# Editing a minibinder against a GNAT-family N-acyltransferase

The target, a predicted GNAT-family N-acyltransferase from Alteromonadaceae: MIYSIEAVRWHTARPHLEALRRTVFVLEWQLPESAEFDELDTDAHHVLVIGENKKPIATGRLTQTGELGRIAVLRGYRNMTVYKTLFSALLKLASVNNIQQVKVQSALESVEYHQTRGFKPEGPVFMEAGVPMQKMVCQLTKFDLPDVEHIH

The starting 64-residue minibinder: MEISEEDRKEERRRLYKRLSRVFDEEDIEKLMKKFGFSPGNSLEKQVEILKKLIKILSFFIRIA

Here is the predicted structure of the unmutated complex.
């Protein structure tokens, strides 16, 4: 399957972005809408991954401060090919917009793994949906998506 | 401290549910095999493999 990717802005792609997030975060994961939609959406960079029949199947967000998040991938498309496509586009957006550091939220139990990948903790631990989380920061040039098929 | 079989089964269930938010079941099963899973493994072994996968796969999603 060949996926295409579109860099989009909130205003032009809002219905598709909202539908994907609602399907995954609200309906499947049962998270409150207020937790998954915020004021940062308007100025953020967004991507859509497009599958067969021009169907949007995944989305992600890069904020003006370099935070990667709002990753929503439909069931049936949750594989490394889709993740590589999605993150590659987000990192390219960071590069062309002169964002030198990218930030992610990590479950506390995964902080040590992120540190082996060039991330450092930033700020306090916080709770999200009952899970302790830590914001992690990495230089853009050091970011590399894990190849889960070769990790031991 | 004694850990019951029911506690291990519940832990496995929670870990698998978290992973399913990140990867489809077919891909999770492939990864389990790559990390040493076989059908005869104990619940403890299964939980250990799932915990390793959680650490890596949460990299892809804010909440896993």
């Amino acid at each position: 399957m060949i996926y295409s990717i579109e860099a989009v802005r909130w205003h032009t792609a809002r219905p598709h972005l909202e539908a994907l997030r609602r399907t995954v975060f609200v309906l499947e994961w049962q998270l409150p809408e207020s937790a998954e939609f915020d004021e940062l959406d308007t100025d953020a960079h967004h991507v859509l991954v497009i599958g067969e029949n021009k169907k949007p199947i995944a989305t992600g967000r890069l904020t003006q401060t370099g935070e990667l998040g709002r990753i929503a991938v439909l069931r049936g498309y949750r594989n490394m090919t889709v993740y590589k496509t999605l993150f590659s586009a987000l990192l390219k957006l960071a590069s062309v917009n002169n964002i030198q550091q990218v930030k992610v939220q990590s479950a506390l139990e995964s902080v040590e793994y992120h540190q082996t990948r060039g991330f450092k903790p930033e700020g306090p631990v916080f709770m999200e949906a009952g899970v302790p989380m830590q914001k992690m920061v990495c230089q853009l040039t050091k970011f590399d998506l894990p190849d889960v098929e070769h990790i031991h | 401290m004694e850990i019951s079989e029911e506690d291990r089964k519940e832990e496995r269930r929670r870990l698998y549910k978290r992973l399913s938010r990140v990867f489809d079941e077919e891909d999770i099963e492939k990864l389990m095999k790559k990390f040493g899973f076989s059908p005869g493994n104990s619940l403890e072994k299964q939980v250990e493999i799932l915990k390793k996968l959680i650490k890596i796969l949460s990299f892809f999603i804010r909440i896993a």

The target site combines hydrophobic helical residues (Phe25, Trp29, Met80, Tyr83, Phe87), a strand around Ser106, and loops around Arg70, Arg78 and Val148. All structures and outcomes here come from computation, not experiment. Each candidate edits the parent, the best binder so far.

## Candidate 1: p.Asp24Leu/p.Arg62Gln

Problem: What follows from neutralizing loop position 24 and helix 3 position 62?

Solution: A predicted loss, so the parent stays. Leu24 cannot make aspartate's side-chain hydrogen bonds to the backbone of target Gly76, Tyr77 and Arg78. Gln62 trades salt bridges with target Glu36 and Glu128 for contacts with Ser106 and Ala107. Either edit could be responsible.

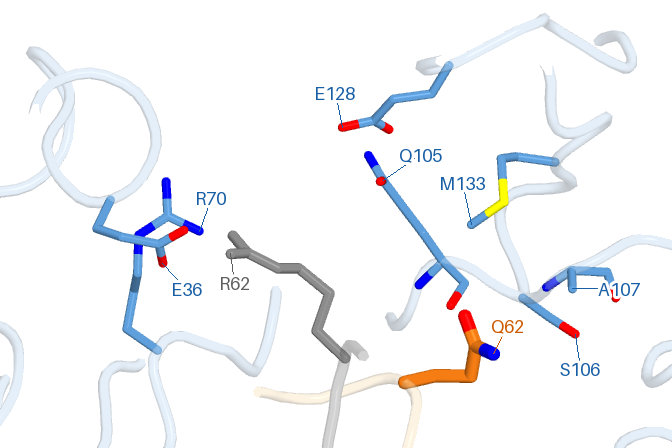
p.Arg62Gln near target Glu36, Ser106, Ala107 and Glu128, with the old side chain gray, the new orange and target residues blue. Here and below, any dashes link polar atoms that lie close in one sampled model; only those that persist from model to model count as bonds in the text.

## Candidate 2: p.Leu31Ile/p.Lys55Arg/p.Phe59Tyr

Problem: How do three conservative swaps in helices 2 and 3 fare?

Solution: The prediction holds steady, and the parent remains. Ile31 still meets target Val148, and Tyr59 keeps phenylalanine's partners. Arg55 shifts its packing from target Ser110 to Glu109. Similar chemistry appears to do similar work.

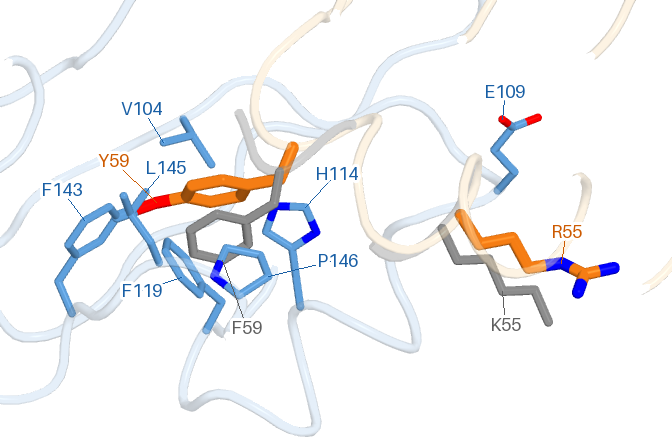
p.Phe59Tyr/p.Lys55Arg with target Glu109, His114, Phe119 and Phe143.

## Candidate 3: p.Arg62Asp/p.Ala64His

Problem: What if position 62 reverses charge and the last residue acquires a ring?

Solution: A predicted gain makes this the parent. Asp62 gives up arginine's salt bridges but escapes the like charge of target Arg70, and hydrogen-bonds to target Ser110 and the Ala107 backbone. Where alanine had no lasting contact, His64 rests against target Phe25 and Trp29 and bonds through its backbone to Arg70. Both edits may contribute.

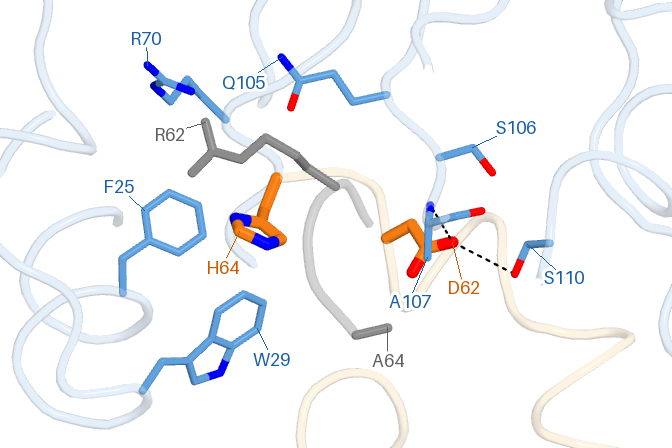
p.Arg62Asp/p.Ala64His with target Phe25, Trp29, Arg70, Ala107 and Ser110.

## Candidate 4: p.Ser20Glu/p.Arg21Tyr

Problem: What do an acid and an aromatic ring do in helix 1?

Solution: Predicted binding hardly moves, and neither is kept. Glu20 loses serine's backbone hydrogen bond to target Arg78. Tyr21 lies against target Trp29 as arginine did, suggesting either side chain can cover that ring.

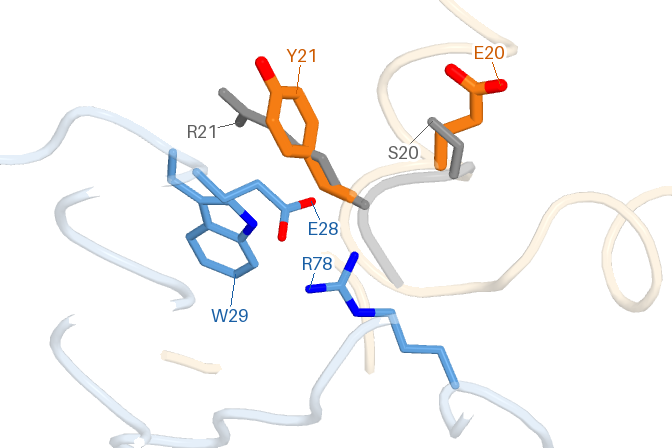
p.Arg21Tyr/p.Ser20Glu beside target Glu28, Trp29 and Arg78.

## Candidate 5: p.Asp24Glu/p.Phe35Val

Problem: Does it matter if the loop acid lengthens while helix 2 loses a ring?

Solution: The prediction is level, so the parent stands. Glu24 preserves the hydrogen bonds to the backbone of target Gly76 through Arg78, so either carboxylate seems to fit. Val35 lets go of target Ile151 without evident net cost.

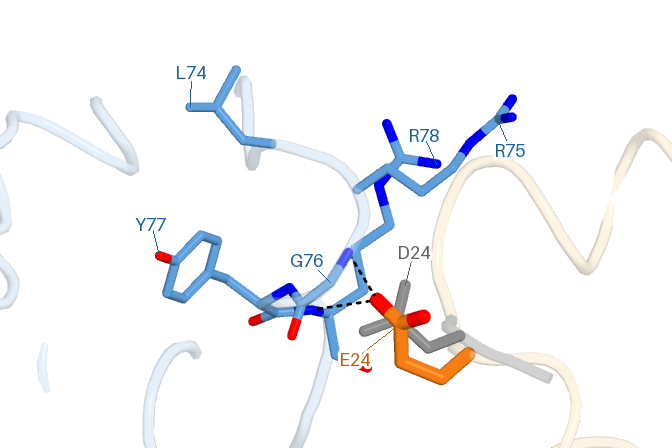
p.Asp24Glu against target Gly76, Tyr77 and Arg78.

## Candidate 6: p.Asp62Met/p.His64Glu

Problem: What if position 62 turns hydrophobic and position 64 acidic?

Solution: The pair is dropped after a predicted loss. Met62 touches target Val104 but forfeits the hydrogen bonds to Ala107 and Ser110. Glu64 leaves target Phe25, Trp29 and Arg70 for Glu128, whose like charge probably repels it.

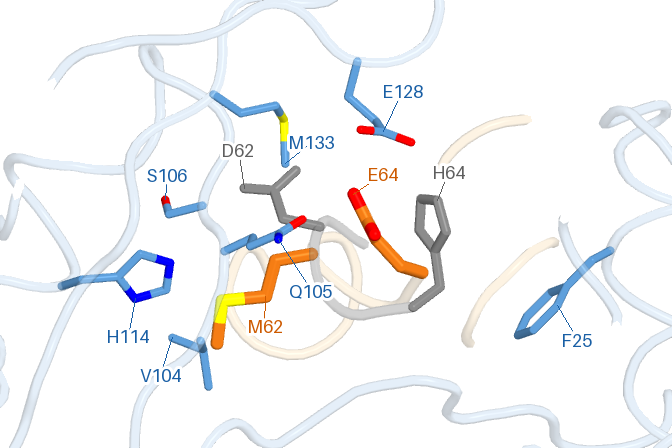
p.His64Glu/p.Asp62Met with target Phe25, Val104 and Glu128.

## Candidate 7: p.Phe23Asp/p.Asp27Thr/p.His64Asn

Problem: How do small polar residues serve in the first loop, helix 2 and the tail?

Solution: The predicted loss is large, and the parent stays. Phe23 lay against target Met80 and Tyr83; Asp23 instead bonds to the Gly76 and Arg78 backbone, apparently displacing binder Asp24. Thr27 moves from target Asn79 to Met80 and Val148, and Asn64 loses target Phe25. Removing two rings plausibly hurts, though no edit is isolated.

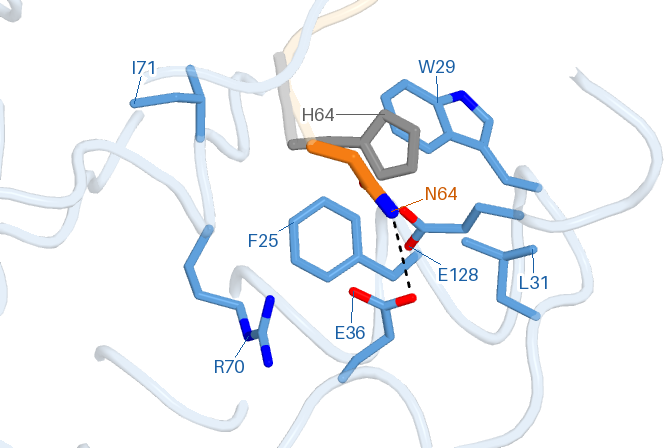
p.His64Asn near target Phe25, Trp29 and Arg70.

## Candidate 8: p.Val22Met/p.His64Trp

Problem: What does extra bulk do in helix 1 and the tail?

Solution: It brings a predicted loss and is discarded. Met22 adds contact with target Trp29. Trp64 still meets target Phe25 and Trp29 but loses the backbone hydrogen bonds to Arg70, perhaps because the larger ring repositions the tail.

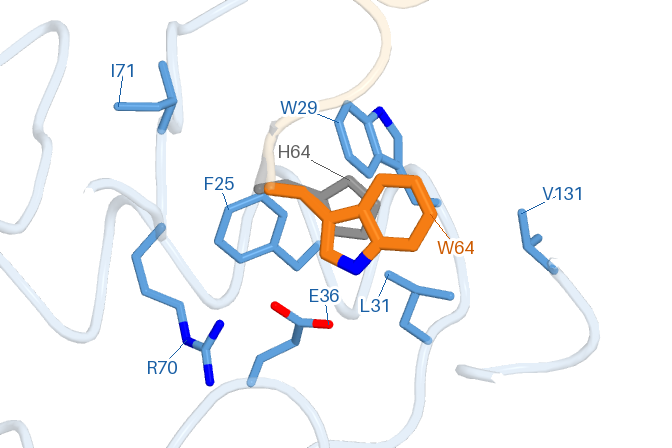
p.His64Trp near target Phe25, Trp29 and Arg70.

## Candidate 9: p.Asp27Glu/p.Lys34Glu/p.Phe59Val

Problem: What comes of two glutamates in helix 2 and a smaller hydrophobe in helix 3?

Solution: All three carry forward on a predicted gain. The longer Glu27 keeps target Asn79 and reaches the Met80 backbone with a hydrogen bond. Position 34 switches its hydrogen bond from target Glu149 to His152. Val59 retains only target Phe87 among phenylalanine's partners, while binder Leu31 picks up target Met80. The new contacts may outweigh the lost packing.

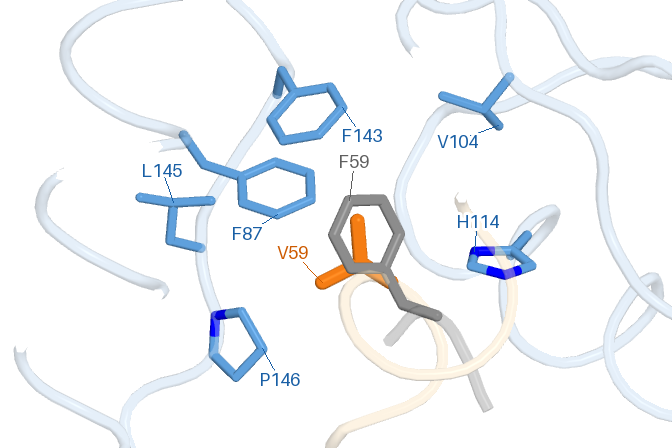
p.Phe59Val with target Phe87, His114, Phe143 and Pro146.

## Candidate 10: p.Phe35Ala/p.Ile63Ala

Problem: What happens when hydrophobes in helix 2 and the tail shrink to alanine?

Solution: The result is a predicted gain and a new parent. Ala63 surrenders packing against target Leu68, Phe87 and Val104, but its backbone now hydrogen-bonds with those of Arg70 and Ile71. A small side chain may let the tail settle closer. Ala35 only grazes target Val148 and Ile151, which phenylalanine covered; its share is unknown.

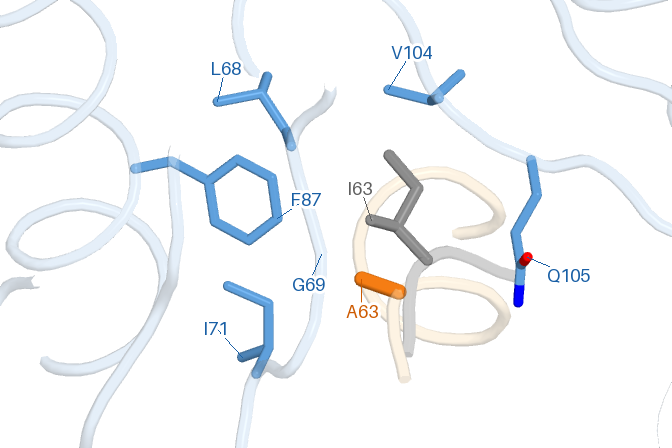
p.Ile63Ala among target Leu68, Ile71, Phe87 and Val104.

## Candidate 11: p.Val22Ala/p.Lys52Leu/p.Ile56Val

Problem: How do three aliphatic replacements in helices 1 and 3 fare?

Solution: They tie with the parent in prediction and are set aside. Ala22 keeps its backbone hydrogen bond to target Tyr83 but loses the packing. Leu52 and Val56 turn glancing contacts into packing, both against target Ile151 and Val56 also against target Tyr113.

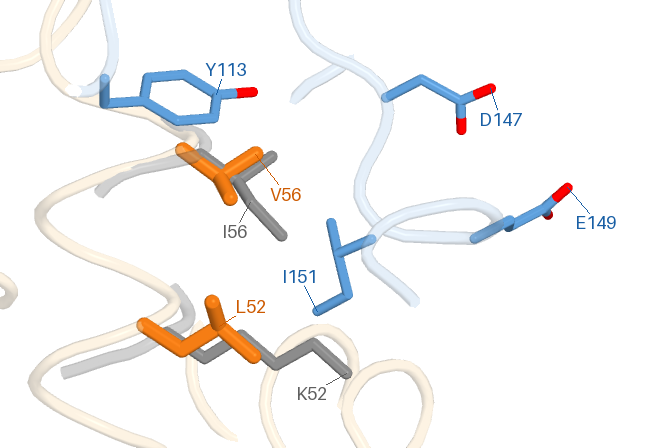
p.Ile56Val/p.Lys52Leu beside target Tyr113 and Ile151.

## Candidate 12: p.Val22Ala/p.Lys52Leu

Problem: What do these two edits do with binder Ile56 left in place?

Solution: No real change is predicted, and the parent remains. Packing is again lost at target Tyr83 and added at Ile151. The effects may cancel, or both be small.

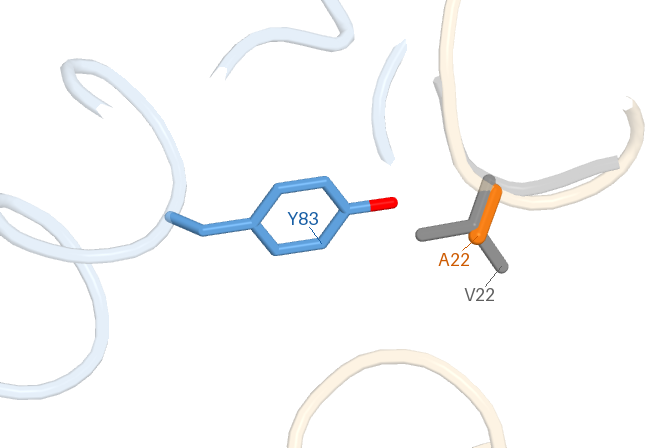
p.Val22Ala beside target Tyr83.

## Candidate 13: p.Asp7Glu/p.Leu15Trp

Problem: What about larger side chains earlier in helix 1?

Solution: The prediction is flat, so neither is adopted. Both original residues lack stable target contacts, as does Glu7, and Trp15 merely brushes target Glu109. These positions seem peripheral.

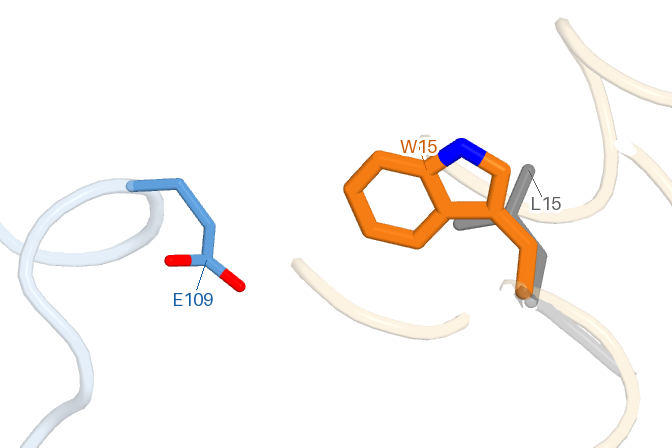
p.Leu15Trp near target Glu109.

## Candidate 14: p.Met32Leu/p.Ile56Val

Problem: Does reshaping hydrophobes in helices 2 and 3 matter?

Solution: Predicted binding is much the same, and the parent stays. Position 32 engages the target in neither form. Val56 nestles against target Tyr113, His150 and Ile151, where isoleucine made little contact. The contacts do not explain why this earns nothing.

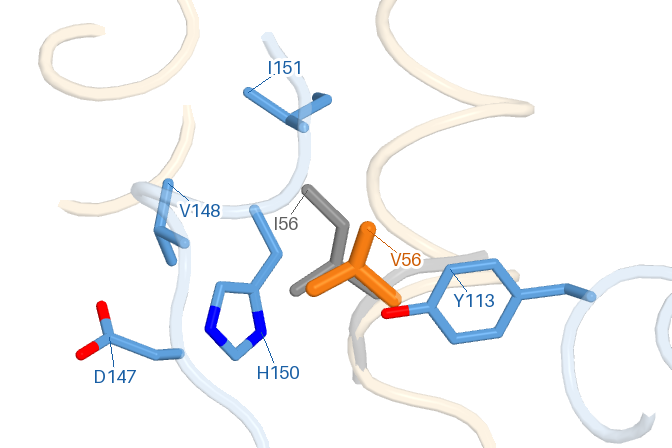
p.Ile56Val with target Tyr113, His150 and Ile151.

## Candidate 15: p.Lys52Arg/p.Leu53Phe/p.Asp62Arg

Problem: How does helix 3 respond to two arginines and a phenylalanine?

Solution: A large predicted loss leaves the parent in place. The binder shifts, with Arg52 and Phe53 against target Ile151 and packing lost at Met80 and Phe87. Arg62 regains salt bridges to target Glu36 and Glu128, but drops the hydrogen bonds to Gln105 and Ala107 and approaches the positive Arg70. The salt bridges apparently cannot offset the combined disruption.

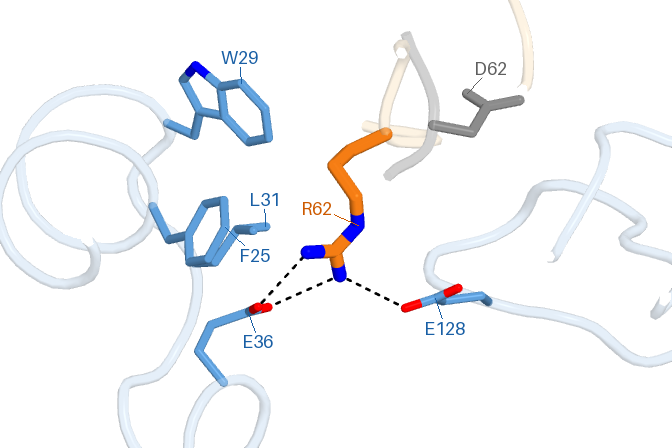
p.Asp62Arg near target Trp29, Glu36 and Glu128, with the old binder laid onto the new pose.

## Candidate 16: p.Leu31Gly/p.Lys55Arg/p.Ala63Glu

Problem: What results from glycine in helix 2, arginine in helix 3 and glutamate in the tail?

Solution: A loss is predicted, and none is kept. Gly31 abandons target Met80 and may loosen its own helix, while Arg55 meets target Tyr113 as lysine did. Glu63 reaches target Val104 and Gln105 but loses the backbone pairing with Arg70, another possible cost.

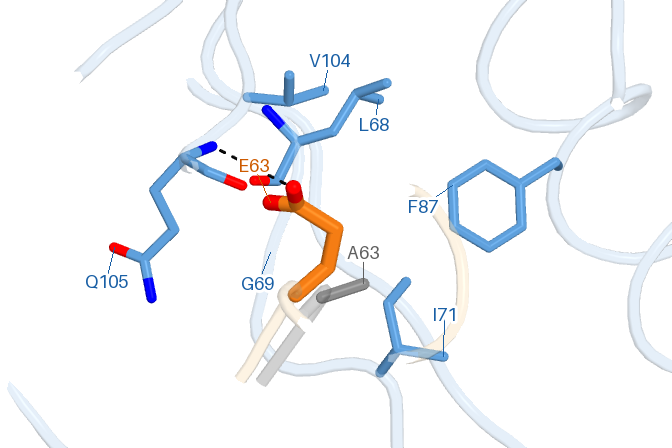
p.Ala63Glu among target Ile71, Val104 and Gln105.

## What this target wants

The best design is candidate 10, which also carries the edits of candidates 3 and 9: MEISEEDRKEERRRLYKRLSRVFDEEEIEKLMKEAGFSPGNSLEKQVEILKKLIKILSVFIDAH

It shows a large predicted gain over the start, with a confidently modelled interface.

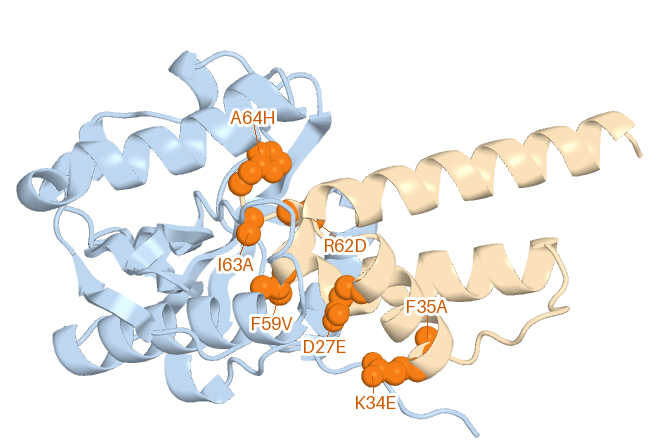
The final complex, target pale blue and binder pale orange, with side chains that differ from the start as orange spheres.

The predictions favor a binder whose end lies along the target backbone: Asp62 by target Gln105 and Ala107, a small Ala63 pairing with target Arg70 and Ile71, and His64 against target Phe25 and Trp29. They also favor acids at binder positions 24 and 27 that accept backbone hydrogen bonds from the target's Gly76 to Met80 stretch. Hydrophobic binder residues Phe23, Leu31, Leu57, Val59 and Phe60 cover the target patch of Met80, Tyr83 and Phe87.

Because edits came in groups, the warnings are inferences. The predictions argue against arginine or methionine replacing binder Asp62; glutamate, asparagine or tryptophan at 64; glutamate at 63; and removing the ring at 23, the acid at 24 or the side chain at 31. Extra packing near target Ile151 brings no predicted benefit.